The target is UPF0102 protein CKL_1410 from Clostridium kluyveri.

Target sequence: MHSFNKDIGSLGEDIAKNYLNQIGYTVLERNFRCKVGEIDIIGKDGDYICFIEVKSRYGKLYGNPCESVNYPKRLKIYKAANIYMLRKKLFKFNFRFDVIEIIFNTYNDVPSIKLIKDAFQI

Starting nanobody sequence: QVQLVESGGGLVQAGGTLKLSCAASGSISSILYLAWYRQAPGKQRELVASILVGTYTKYADSVKGRFTISKDNAENTLYLRMNSLKPEDTAVYYCKAARFTPNGELEYWGQGTQVTVSS

Co-folded model of the target and the binder:
Amino acid sequence: MHSFNKDIGSLGEDIAKNYLNQIGYTVLERNFRCKVGEIDIIGKDGDYICFIEVKSRYGKLYGNPCESVNYPKRLKIYKAANIYMLRKKLFKFNFRFDVIEIIFNTYNDVPSIKLIKDAFQI
Amino acid sequence: QVQLVESGGGLVQAGGTLKLSCAASGSISSILYLAWYRQAPGKQRELVASILVGTYTKYADSVKGRFTISKDNAENTLYLRMNSLKPEDTAVYYCKAARFTPNGELEYWGQGTQVTVSS
């Protein structure tokens, strides 16, 4: 059995950061936490401040390839995003919620990456 | 554009040690995936070891505990240290690099270096 020396959640976040930088995002912060919620990655894509949810899974878990972020989770992300925008005084930027899915599989050593810009709204 | 050149192969007796090098023409610090593959005569190319995002390593079962993959960002070089070599490790060893673009995965291969393990 071949396995990585770290859990797939942490690996997925590292992959997501690397990919986002390569495609032109500026990664501003990771693992932002406040009393009302948390955000995996905060980045900038042009004029947008992007609040990015990272979803990691093994490919052998073929169900819904990209599960939607449920409403309670979306609300927590939205509240945390507002706190971040206020603390950083980012009023002049639009904001957006993105989802990035990292799929590990047994047939390819390189995981599949799927970025969904503007994946949900409140 | 990444060019990869392997070196360090050769003839070694069983139980011996070799260290393979793969020199890259560009920076490897941002490369998502770096790996060593091998191909024995009449067999398919197989994964030996890989590094994902610079920290996460994976090994084929046949080499686990004997081989060590590593990289040196300052030297732009990927390494494979091979201990306790066996005749079944005889193969051409290839270096691979891969990174993602919005249009998919870009992969780069070296030309290979021969490793021969005699009994």

All structures and binding outcomes here are computed predictions, and none comes from an experiment.

## Design 1

What do the binder mutations L32R and Y33E do to predicted affinity? They lower it. In the starting design, the incumbent, CDR1's L32 rests against target I15, while Y33 touches target V110 and hydrogen-bonds to D109. The variant has no reliable pose. Plausibly, arginine suits the greasy contact poorly and glutamate repels the acidic D109.

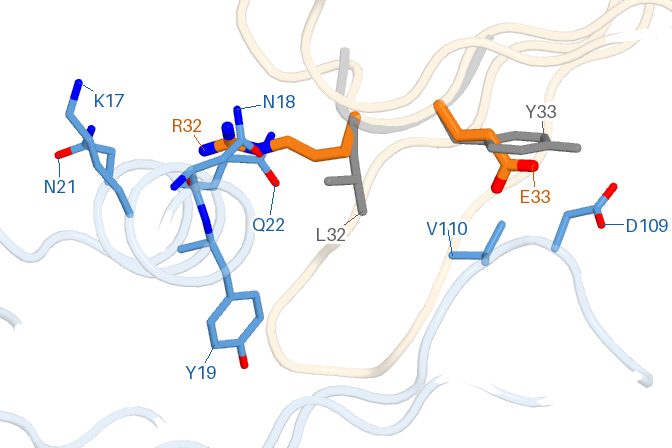
L32R and Y33E overlaid on the earlier pose near target N18, Y19, D109 and V110, with old side chains gray, new ones orange and target residues blue. Here and below, any dashes link polar atoms that lie close in one sampled model; some don't hold up in repeat predictions, and the text doesn't count them.

## Design 2

Do Y33W and F100S push predicted affinity up or down? Down. CDR3's F100 lies against target Y19, V110 and I113, a largely hydrophobic patch that serine is probably too small to cover. Tryptophan also lacks Y33's hydroxyl, a likely partner for target D109. The variant's placement is uncertain, and either mutation could be responsible.

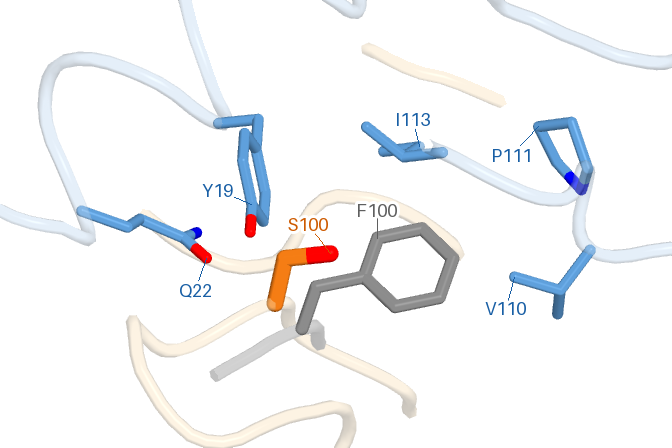
F100S overlaid on the earlier pose, with target Y19, V110 and I113.

## Design 3

Is modelled binding enhanced by Y59W with A98P? No, diminished. The backbone of CDR2's Y59 hydrogen-bonds to target H2, and CDR3's A98 only grazes target V110. No dependable pose emerges, and these contacts explain little, though proline might distort the base of CDR3.

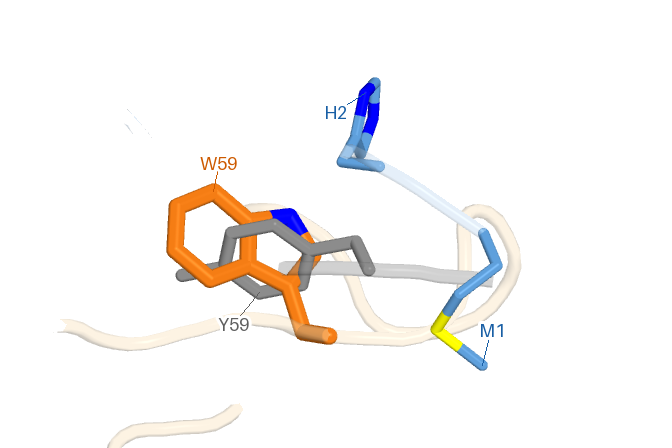
Y59W with target M1 and H2.

## Design 4

Would K58S with E105F be a gain or a loss for predicted binding? A loss. CDR2's K58 lies along target H2 and F4 and forms a salt bridge with D109, while CDR3's E105 meets target V110. Serine cannot keep that charge pair, which may matter, but the variant cannot be placed with confidence.

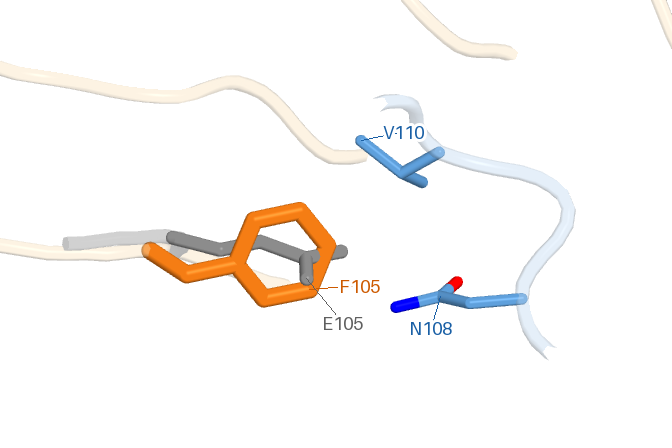
E105F overlaid on the earlier pose, with target N108 and V110.

## Design 5

Say the binder carries Y59F and T101S: gain, loss or no real change? No real change is predicted, so the incumbent stays. Binder position 59 loses its backbone hydrogen bond to target H2, and CDR3's S101 brushes target Y19 as threonine does. Binder A98 and F100 gain contacts with target V110 and P111, respectively, so the lost bond may be minor or offset.

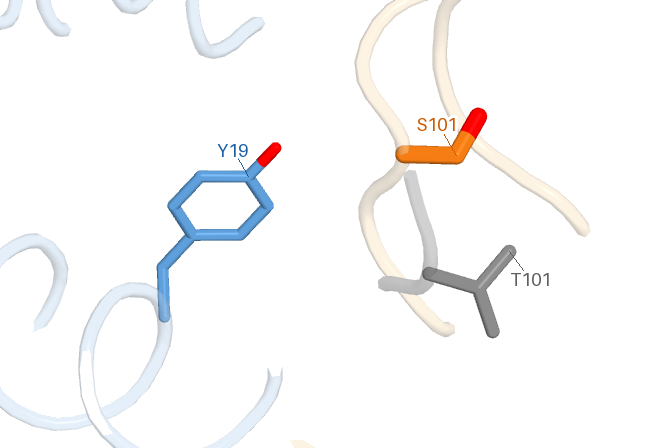
T101S beside target Y19.

## Design 6

What do T57V and K58N do to computed affinity? They lower it. CDR2's T57 only skims target S3, F4 and N5, whereas K58 supplies the salt bridge to target D109. Neutral asparagine gives that up, a possible cause, though the pose is unresolved and valine's effect cannot be separated.

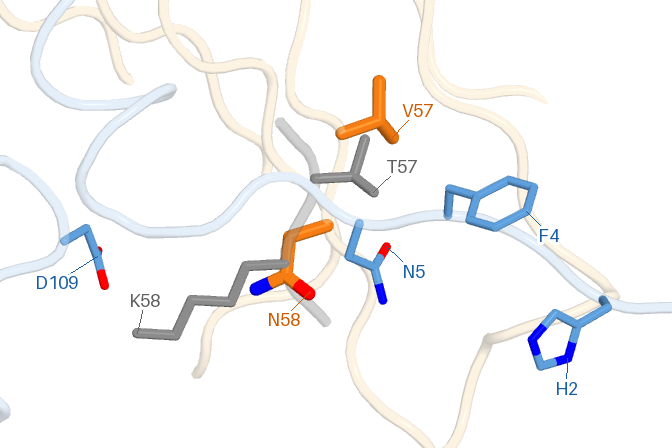
T57V and K58N with target H2, F4, N5 and D109.

## Design 7

Do V53R and T101F move expected affinity up or down? Down. CDR2's V53 sits against D14 and I15 on a target helix, and binder T101 lightly touches target Y19. Arginine could in principle pair with D14, but both replacements are bulky and may crowd the helix. There is no trustworthy pose to check.

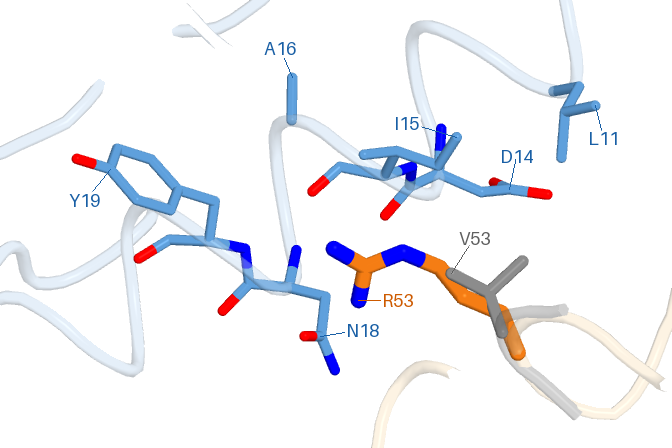
V53R overlaid on the earlier pose, with target D14, I15 and N18.

## Design 8

Is predicted binding enhanced by G54N with F100Y? Yes, greatly, and this design becomes the incumbent. Binder Y100 keeps the contacts with target Y19, V110 and I113, adds I15 and hydrogen-bonds to the backbone of P111. Elsewhere, binder L32 gains target N18 and binder L52 loses target I15.

CDR2's position 54 has no stable contact before or after. Tyrosine, which adds a hydroxyl while preserving the ring, is therefore the likelier contributor, although it is not tested alone.

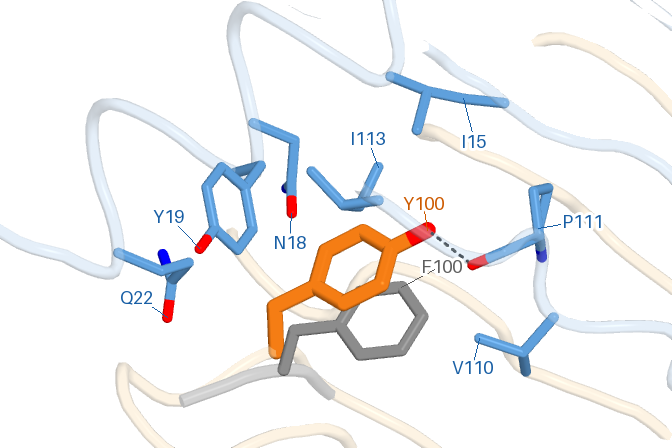
F100Y among target I15, Y19, V110, P111 and I113.

## Design 9

Would K58M with P102F be a gain or a loss? A predicted loss. Binder K58 touches target F4 in this incumbent, whereas methionine meets target N108. CDR3's position 102 contacts target I23 with either residue, and binder L52 regains target I15. The contacts give no clear explanation, though losing a positive charge near target D109 may hurt.

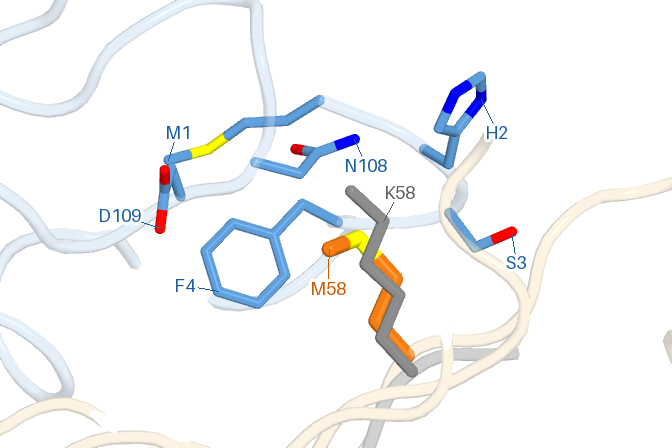
K58M with target F4, N108 and D109.

## Design 10

Say T55D and Y100F go into the binder: gain, loss or no real change? A large predicted loss. Phenylalanine removes the hydroxyl that likely bonds to the backbone of target P111, and no convincing pose remains, even with binder N54 retained. This supports a role for Y100, but CDR2's position 55, previously without a steady contact, also acquires a charge that may contribute.

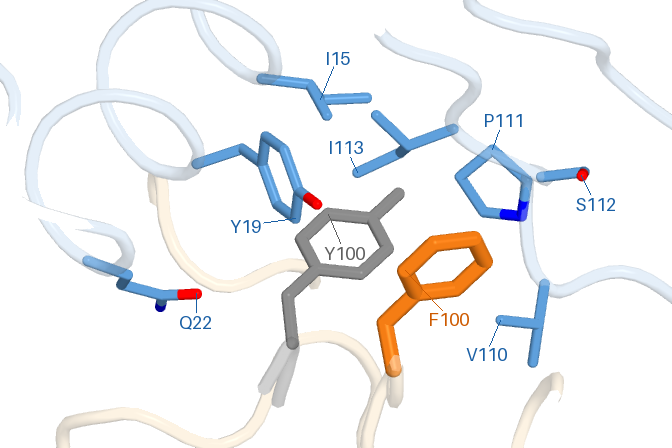
Y100F with target Y19, V110, P111 and I113.

## Design 11

What do L32Q and K58F do to predicted affinity? They lower it sharply. Binder L32 nestles against target I15 and N18, and binder K58 against target F4. The variant has no settled pose. Making the first position polar may weaken packing on the helix, while a rigid, uncharged ring may be a poor substitute for lysine.

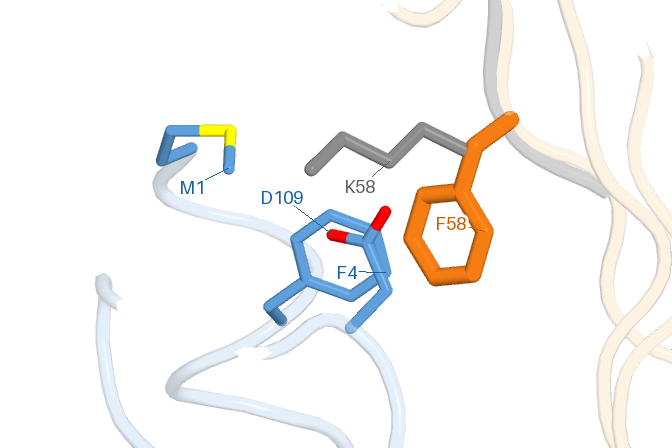
K58F overlaid on the earlier pose, with target M1, F4 and D109.

## Design 12

Do T101L and E107D, both in CDR3, push modelled affinity up or down? Down. L101 makes a backbone hydrogen bond to target Y19, while position 107 loses its faint touch on target N108. Binder L47 and S50 gain contacts with target D109, and binder L52 with target P111.

However, binder L32 and Y100 both leave target I15, and binder S30 loses its backbone bond to target N18. This mixed exchange does not clearly explain the decline.

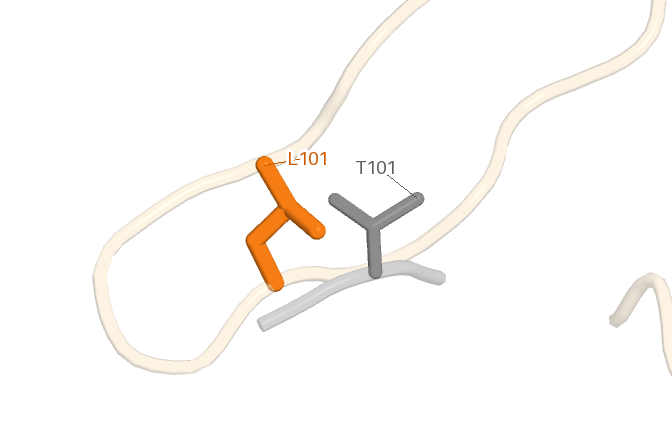
T101L, with no target residue close enough to be drawn.

## Design 13

Is computed binding enhanced by A98V with P102I? Yes, and both CDR3 mutations join the incumbent. V98 presses against target V110, which alanine scarcely reaches, so it may fill a small hydrophobic gap. I102 trades proline's packing on target I23 for light touches on Y19, I23, L115 and K117.

Binder L32 gains target Y19, framework L47 gains target D109, and the backbone bond of binder S30 moves from target N18 to Q22. Binder L32 and Y100 again leave target I15, so those contacts seem dispensable. Neither mutation can take sole credit.

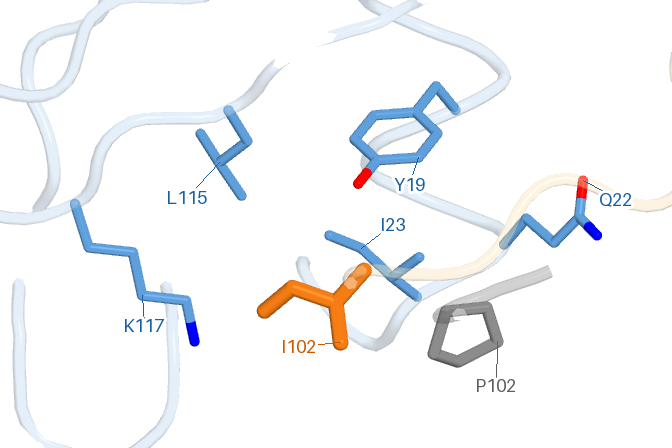
P102I with target Y19, I23, L115 and K117.

## Design 14

Would Y33R with Y100L be a gain or a loss for predicted binding? A large loss. Both binder tyrosines combine packing with hydrogen bonding, Y33 to target D109 and Y100 to the backbone of target P111. Arginine might complement D109, but losing both rings probably costs too much. The variant's binding position is uncertain.

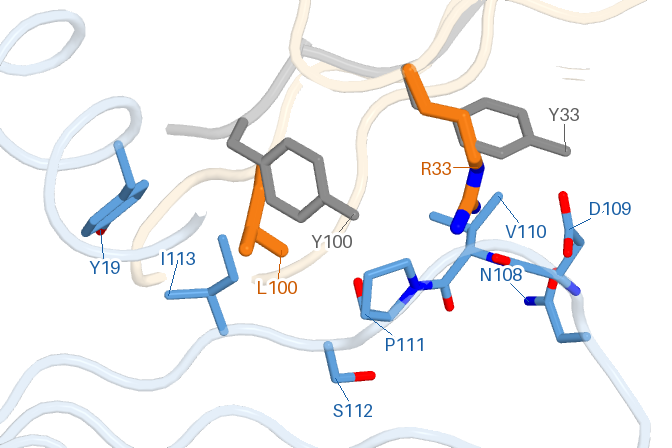
Y33R and Y100L overlaid on the earlier pose, with target Y19, D109, V110 and P111.

## Design 15

Say the binder takes L32K and E105A: gain, loss or no real change? A steep loss is predicted. Binder L32 now leans on target N18 and Y19, and binder E105 hydrogen-bonds to the backbone of target I113. Lysine may disturb the packing, and alanine has no hydrogen-bonding side chain, but no reliable pose confirms either explanation.

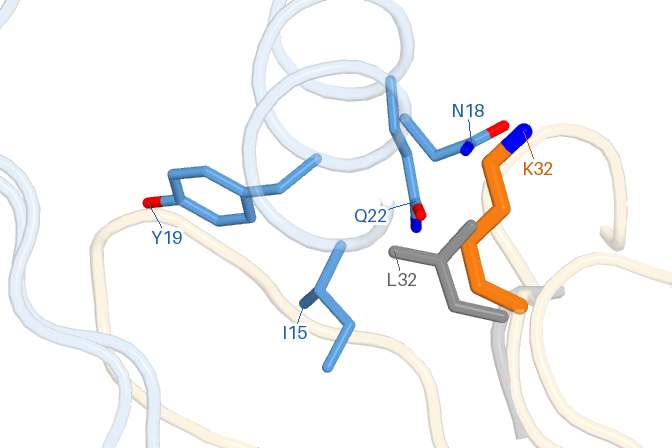
L32K overlaid on the earlier pose, with target I15, N18, Y19 and Q22.

## Design 16

What do V53T and N54I do to expected affinity? They lower it greatly. Binder V53 contacts target I15 and N18, whereas the similarly sized but polar threonine keeps only I15. Binder S30 loses its backbone bond to target Q22, although binder I102 gains packing on target L115. A looser fit along the helix is plausible. Position 54 still has no steady contact, but isoleucine could alter CDR2's shape.

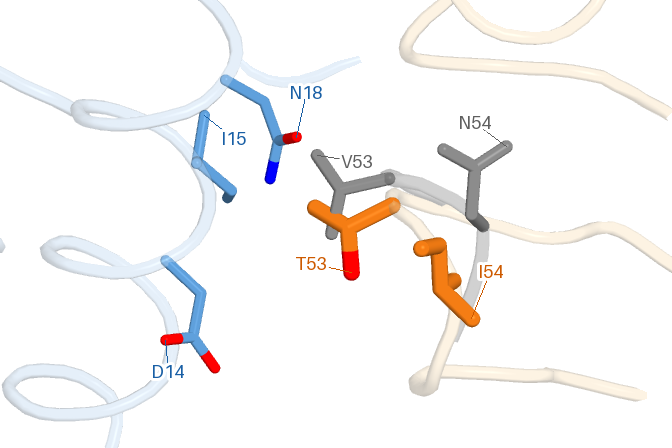
V53T and N54I with target D14, I15 and N18.

## The overall result

Which design comes out best? Design 13, which carries G54N, A98V, F100Y and P102I and is predicted to bind far better than the start.

Final sequence: QVQLVESGGGLVQAGGTLKLSCAASGSISSILYLAWYRQAPGKQRELVASILVNTYTKYADSVKGRFTISKDNAENTLYLRMNSLKPEDTAVYYCKAVRYTINGELEYWGQGTQVTVSS

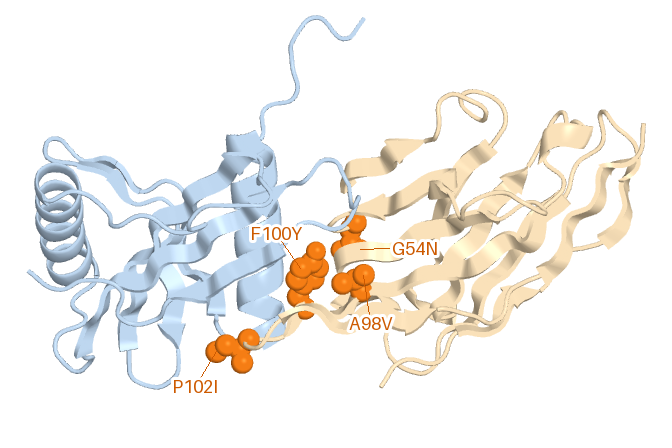
The final complex, with the target pale blue, the binder pale orange and side chains that differ from the start as orange spheres.

What does this target want from a binder? The predictions favor tyrosines at binder positions 33 and 100, packing on the target's D109–P111 loop and hydrogen-bonding to D109 and the P111 backbone. Binder S50 and positively charged K58 also engage D109, while the compact, hydrophobic V98 covers target V110.

Along the target helix from L11 to Y19, they favor nonpolar binder residues at 32, 52 and 53, with binder Y56 bonding to target D14. The backbones of binder S30, Y100 and T101 add bonds to target Q22 or Y19, and binder E105 reaches the backbone of target I113.

The predictions argue against polar or charged replacements at binder positions 32 and 53, and against giving up K58, E105 or either of the tyrosines at 33 and 100. Because every design changes two residues, each of these preferences remains an inference.